# Fitting a nanobody to the helices of a Ramlibacter DUF3077 protein

A glutamine stands out at this binding site. It sits on a target helix, beside a patch of leucine and methionine, and the starting nanobody meets it with both CDR1 and CDR3. The target is a DUF3077 domain-containing protein from Ramlibacter, and the sequence may represent just one domain. All structures and binding effects here are computed predictions, not experimental measurements.

Target sequence: MTQPSEGTPVTFGMLQQALDECGQATGFALAGALNTAGTDRSRLLAIAESLQTLTMEGRFPGASGHCMGGIVHGMQSFLMAGEKEEGAPLL

Starting nanobody: EVQLVESGGGVVQPGGSLRLSCVASRIDVRYSRMAWYRQTPGNQRDWLATILSDGSLAYADSVKGRFTVSRDNAKNTVYLQMNSLRPEDTALYYCRDQLYRYWGQGTLVTVSS

Numbering runs sequentially along each chain rather than following an antibody scheme, which makes that glutamine the target's Gln76. Mutations are always in the nanobody, and each design is compared with its parent, the best design up to that point.

## Design 1: D28I, A58N, R101K

With D28I, A58N and R101K, predicted binding improves. In CDR1, Ile28 keeps the backbone hydrogen bond to the target's Gln52 and the contact with Met56, and now rests against Gln52 too. A hydrocarbon side chain plausibly suits the methionine better than a carboxylate does.

Lys101 in CDR3 preserves the salt bridge to the target's Glu83, while Asn58 in CDR2 only grazes Glu85. The nanobody's Arg30 also gains a salt bridge to the target's Asp20. The credit cannot be divided, and all three mutations carry forward.

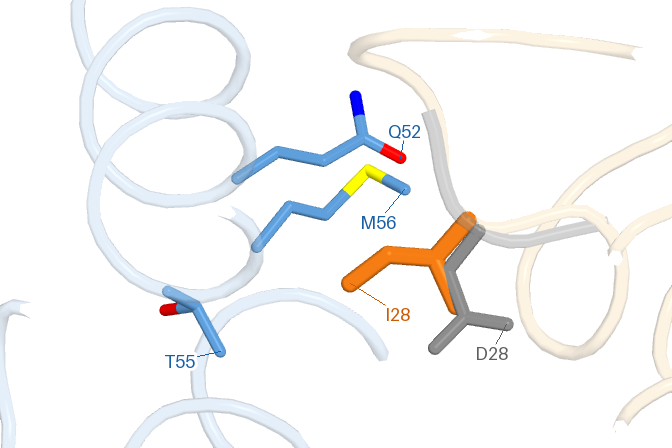
D28I beside the target's Gln52, Thr55 and Met56, with the old side chain gray, the new one orange and target residues blue. These views use one predicted model apiece and draw its polar contacts as dashes; a bond that most other predictions lack is treated as absent in the text.

## Design 2: T50Y, R96H

Computed against the parent, T50Y with R96H is strongly negative for binding. No reliable pose emerges, so only the old contacts offer clues. Arg96 in CDR3 forms a salt bridge with the target's Glu86, which a mostly neutral histidine would struggle to keep. Thr50 in CDR2 just brushes the target's Glu85, and tyrosine may be too bulky there.

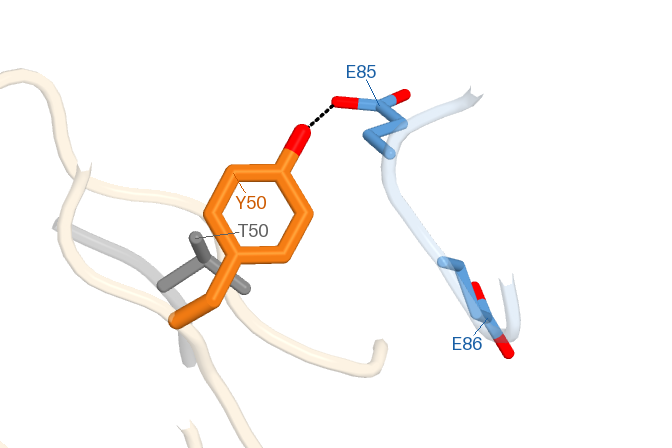
T50Y with the target's Glu85 and Glu86.

## Design 3: R33V, L52T

Against the target, the R33V/L52T form is predicted to outperform the parent. Val33 in CDR1 keeps arginine's contact with the target's Met80, without placing a charge by that nonpolar side chain. In CDR2, Leu52 only skims the target's Glu85, whereas Thr52 settles against Leu91.

The nanobody's Ser53 also gains contact with the target's His73, and Arg96 switches partners from Glu86 to Glu85. This design becomes the parent.

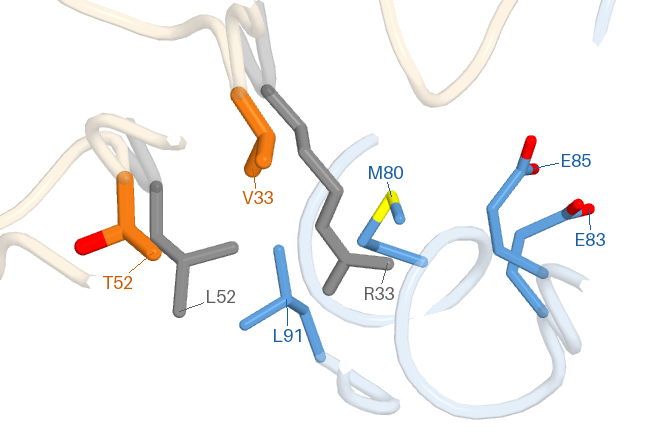
R33V and L52T with the target's Met80, Glu83, Glu85 and Leu91.

## Design 4: I27L, L99I, K101S

With I27L, L99I and K101S, predicted binding suffers badly. The parent's Leu99, in CDR3, lies against the target's Leu45, Gln76, Leu79 and Met80. Isoleucine branches closer to the backbone and misses both leucines, suggesting that shape matters as well as hydrophobicity. Uncharged Ser101 gives up the salt bridge to the target's Glu83, while CDR1 position 27 stays marginal.

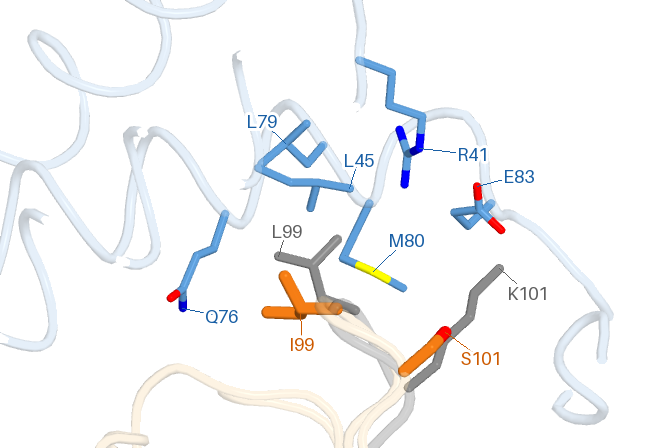
L99I and K101S with the target's Leu45, Gln76, Leu79, Met80 and Glu83.

## Design 5: R26M, I27L, Y31N

The computed effect of R26M, I27L and Y31N, all in CDR1, is strongly negative. The complex has no dependable pose. Methionine cannot reproduce Arg26's salt bridge to the target's Glu57, and asparagine offers less surface than Tyr31, which covers the target's Gly69 and His73. Either loss could matter.

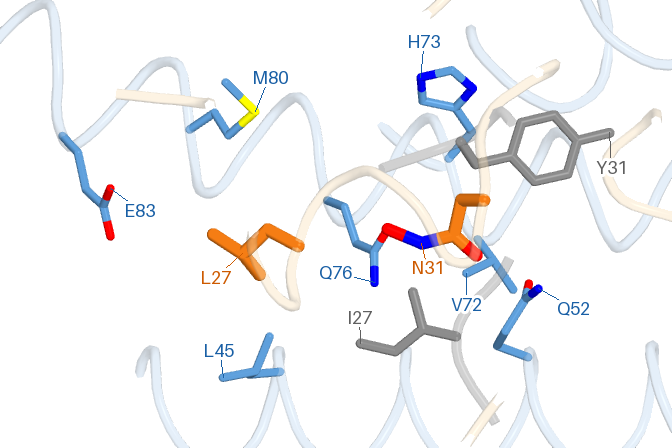
Y31N and I27L with target residues including Gln52, His73 and Gln76.

## Design 6: I28L, S32N, S53L

The I28L/S32N/S53L form is predicted to perform worse than the parent. Leu28 retains the target's Gln52 and Met56 but lets go of Thr55. Leu53 in CDR2 trades serine's hydrogen bond to the target's His73 for contact with Ser77. Asn32 in CDR1 gains hydrogen bonds to the target's Gln52 and Gln76, but these may do little more than replace bonds to water.

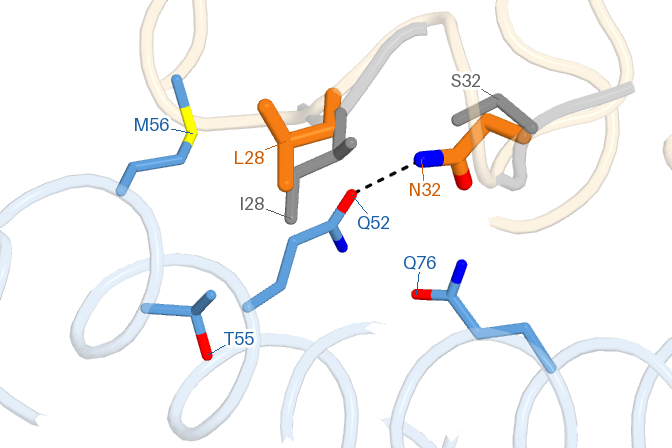
I28L and S32N with the target's Gln52, Thr55, Met56 and Gln76.

## Design 7: S53P, L99I

For S53P with L99I, predicted binding falls sharply. Pro53 still touches the target's His73 but has no hydroxyl to bond with it. Ile99 again misses the target's Leu45 and Leu79, and the nanobody's Arg30 and Arg96 lose their salt bridges. The same gap as in design 4, now with Lys101 intact, points toward position 99.

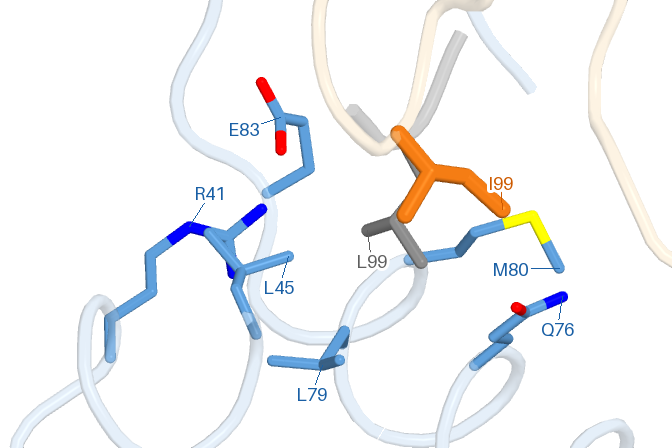
L99I with the target's Leu45, Gln76, Leu79 and Met80.

## Design 8: S53H, Y102F

Compared with the parent, S53H plus Y102F computes as much worse for binding. Its placement on the target is unresolved. Tyr102 in CDR3 hydrogen-bonds to the target's Glu49, and phenylalanine lacks the hydroxyl suited to that carboxylate. His53 may also crowd the target's His73, where a small serine fits.

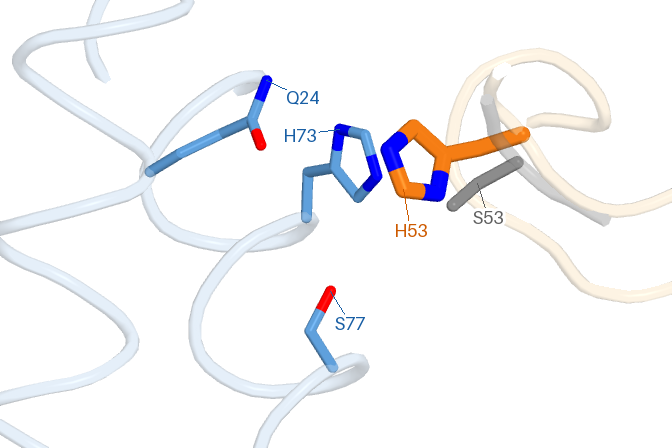
S53H laid onto the parent's pose, with the target's Gln24, His73 and Ser77.

## Design 9: I28T, Y100F

Against the target, the I28T/Y100F form is expected to do far worse than the parent. Phe100 in CDR3 still lies against the target's Leu45, Glu49 and Gln76, but loses tyrosine's hydrogen bonds to Gln76 and the Glu49 backbone. The ring alone may not be enough. Polar Thr28 adds a hydrogen bond to the target's Gln52 while abandoning Thr55 and Met56, and the nanobody's Tyr31 also loses its bond to Gln76.

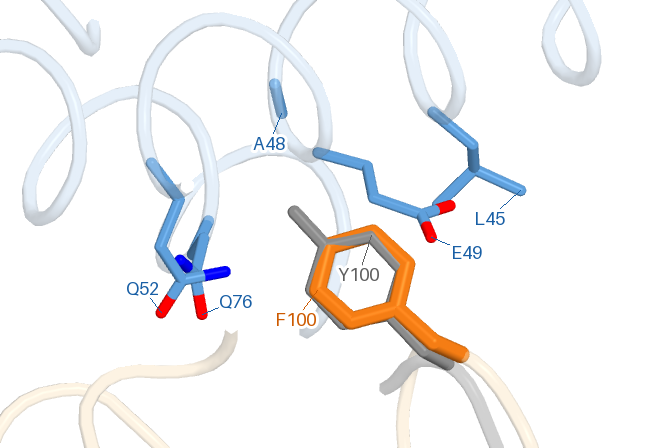
Y100F with the target's Leu45, Ala48, Glu49, Gln52 and Gln76.

## Design 10: I28D, V33R, K101R

With I28D, V33R and K101R, all returns to starting residues, predicted binding drops steeply. Asp28 keeps its backbone bond and touches the target's Met56, but no longer fits snugly against Gln52 and Thr55. Arg33 gains a salt bridge to the target's Glu85 and Arg101 adds one to Glu86, while Arg30 and Arg96 lose theirs. The result supports Ile28, Val33 and Lys101 as a set.

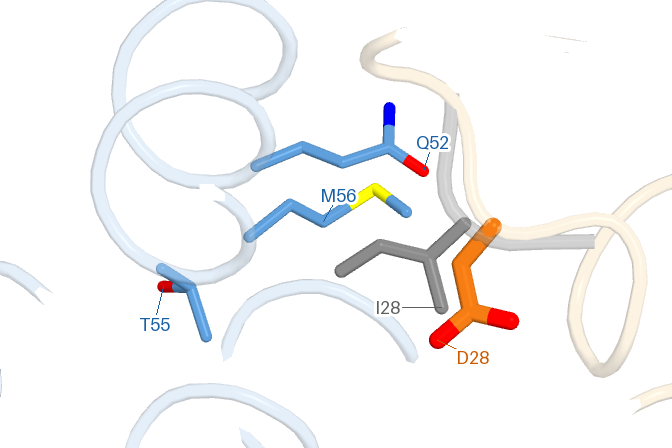
I28D with the target's Gln52, Thr55 and Met56.

## Design 11: R26Y, L99S

The computed outcome for R26Y with L99S is strongly negative. No trustworthy pose is found. Tyrosine removes the charge facing the target's Glu57, and a small, polar serine would probably leave the Leu45, Leu79 and Met80 patch poorly covered.

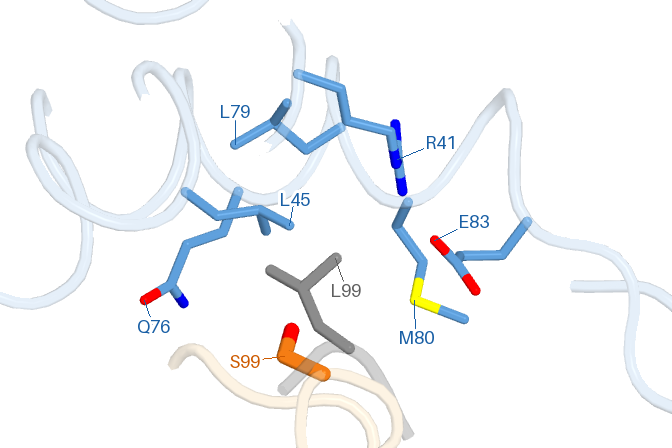
L99S laid onto the parent's pose, with the target's Leu45, Gln76, Leu79 and Met80.

## Design 12: I28F, S53P, L99V

The I28F/S53P/L99V form is predicted to fall far short of the parent. Phe28 keeps all of isoleucine's partners, and Pro53 again touches the target's His73 without a hydrogen bond. Val99, like isoleucine, reaches the target's Gln76 and Met80 but neither Leu45 nor Leu79. Early branching again looks like a poor fit, even though the nanobody's Tyr100 gains a bond to the target's Gln52.

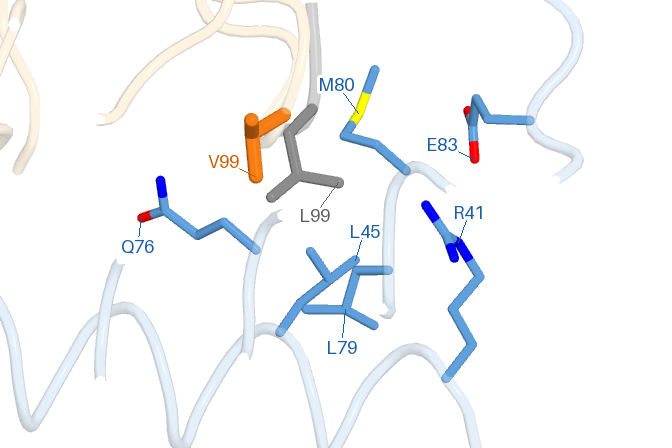
L99V with the target's Leu45, Gln76, Leu79 and Met80.

## Design 13: I28L, Y31N

With I28L and Y31N, predicted binding suffers. Leu28 keeps its backbone bond, but otherwise rests only on the target's Met56. Asn31 hydrogen-bonds to the target's His73, at the price of the Gly69 contact and the backbone bond to Gln76. The nanobody's Thr52 and Ser53 lose interactions too, so the cost may be spread over both loops.

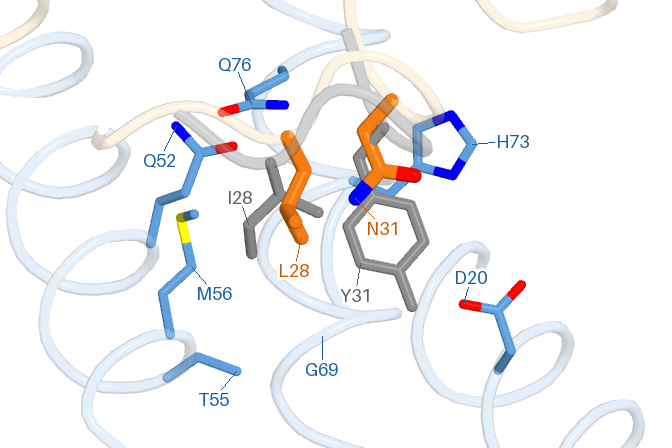
Y31N and I28L with target residues including Gln52, Met56, Gly69, His73 and Gln76.

## Design 14: Y31S, S32A, S53P

Computed against the parent, Y31S, S32A and S53P together are positive for binding. Ser31 gives up the target's Gly69, but keeps His73 and the backbone bond to Gln76, and adds a further hydrogen bond to that glutamine. A short hydroxyl side chain seems well matched to it. The nanobody's Arg26 also gains a backbone bond to the target's Gln52.

Ala32 makes no lasting contact, and Pro53 only brushes the target's His73. Proline is evidently tolerated here, which strengthens the case against the position 99 mutations in designs 7 and 12. This design becomes the parent.

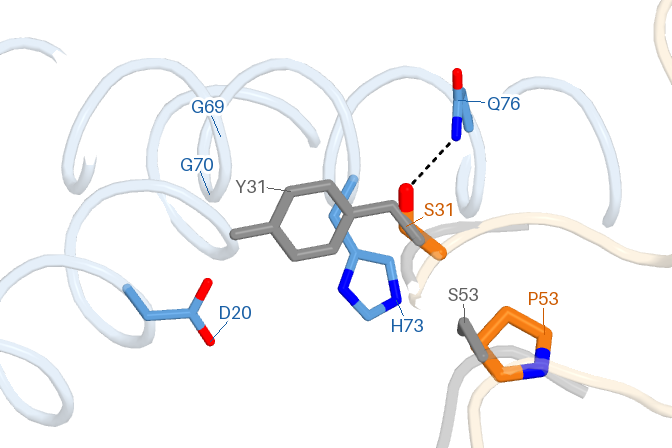
Y31S and S53P with the target's Asp20, Gly69, Gly70, His73 and Gln76.

## Design 15: I28K, Y100F, Y102K

Against the target, the I28K/Y100F/Y102K form is predicted to perform much worse than the parent. The pose is too uncertain to read. Lys28 would put a charge by the target's Met56, and Phe100 lacks tyrosine's hydrogen-bonding hydroxyl. Lys102 could in principle pair with the target's Glu49, but it removes the ring that lies against that residue.

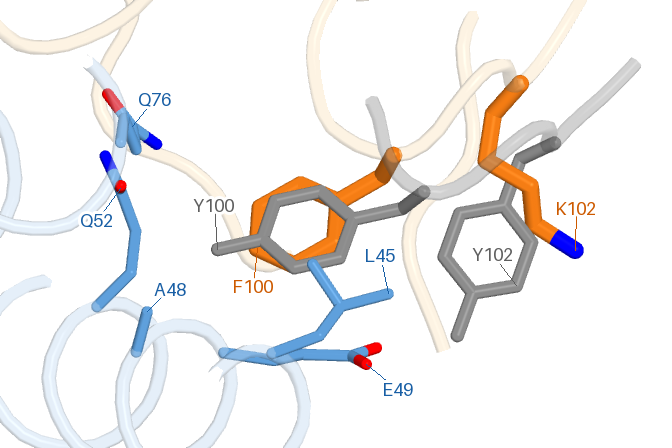
Y100F and Y102K with the target's Leu45, Ala48, Glu49, Gln52 and Gln76.

## Design 16: R26Y, S31Q

With R26Y and S31Q, predicted binding weakens greatly. Tyr26 still reaches the target's Glu57, but with a neutral hydrogen bond in place of a salt bridge. The longer Gln31 keeps the target's His73 and loses its bonds to Gln76. The nanobody's Ile28 also detaches from the target's Gln52, suggesting a broadly loosened CDR1.

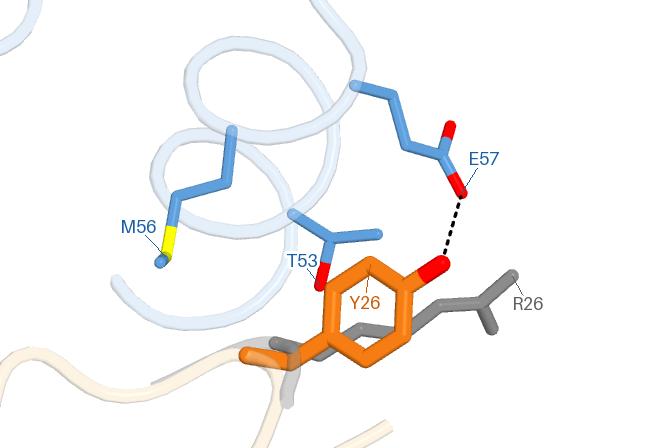
R26Y with the target's Thr53, Met56 and Glu57.

## What the target wants from a binder

Design 14 is the best overall, carrying D28I, Y31S, S32A, R33V, L52T, S53P, A58N and R101K. Its predicted binding is far better than the starting nanobody's, with moderate confidence in the interface.

Final nanobody: EVQLVESGGGVVQPGGSLRLSCVASRIIVRSAVMAWYRQTPGNQRDWLATITPDGSLNYADSVKGRFTVSRDNAKNTVYLQMNSLRPEDTALYYCRDQLYKYWGQGTLVTVSS

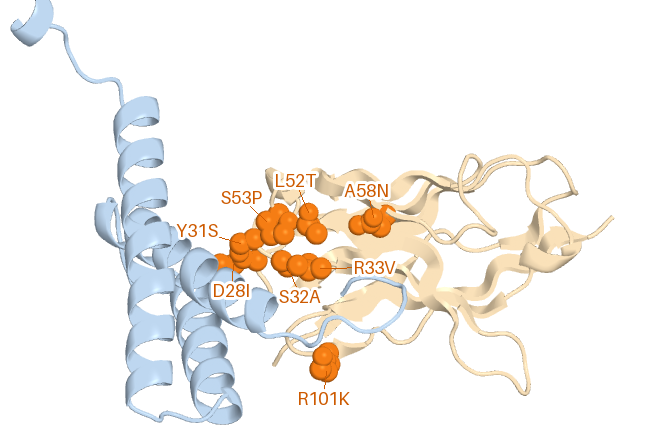
The final complex, with the target pale blue, the nanobody pale orange and side chains that differ from the start as orange spheres.

No mutation is tested alone, so preferences at individual positions are inferences. In CDR3, the predictions favor Leu99 spanning the target's Leu45, Leu79 and Met80, and Tyr100 supplying both a ring and hydrogen bonds between Glu49 and Gln76. They also favor a positive residue at 101 facing the target's Glu83, and Tyr102 against Glu49.

In CDR1, they favor Arg26 and Arg30 opposite the target's Glu57 and Asp20, nonpolar Ile28 and Val33 against Met56 and Met80, and a small Ser31 bonded to Gln76.

They argue against early-branching or small polar side chains at 99, removing the hydroxyls at 100 and 102, neutralizing 26, charged or polar residues at 28, and amides at 31. New hydrogen bonds or salt bridges elsewhere do not appear to make up for disturbing these positions.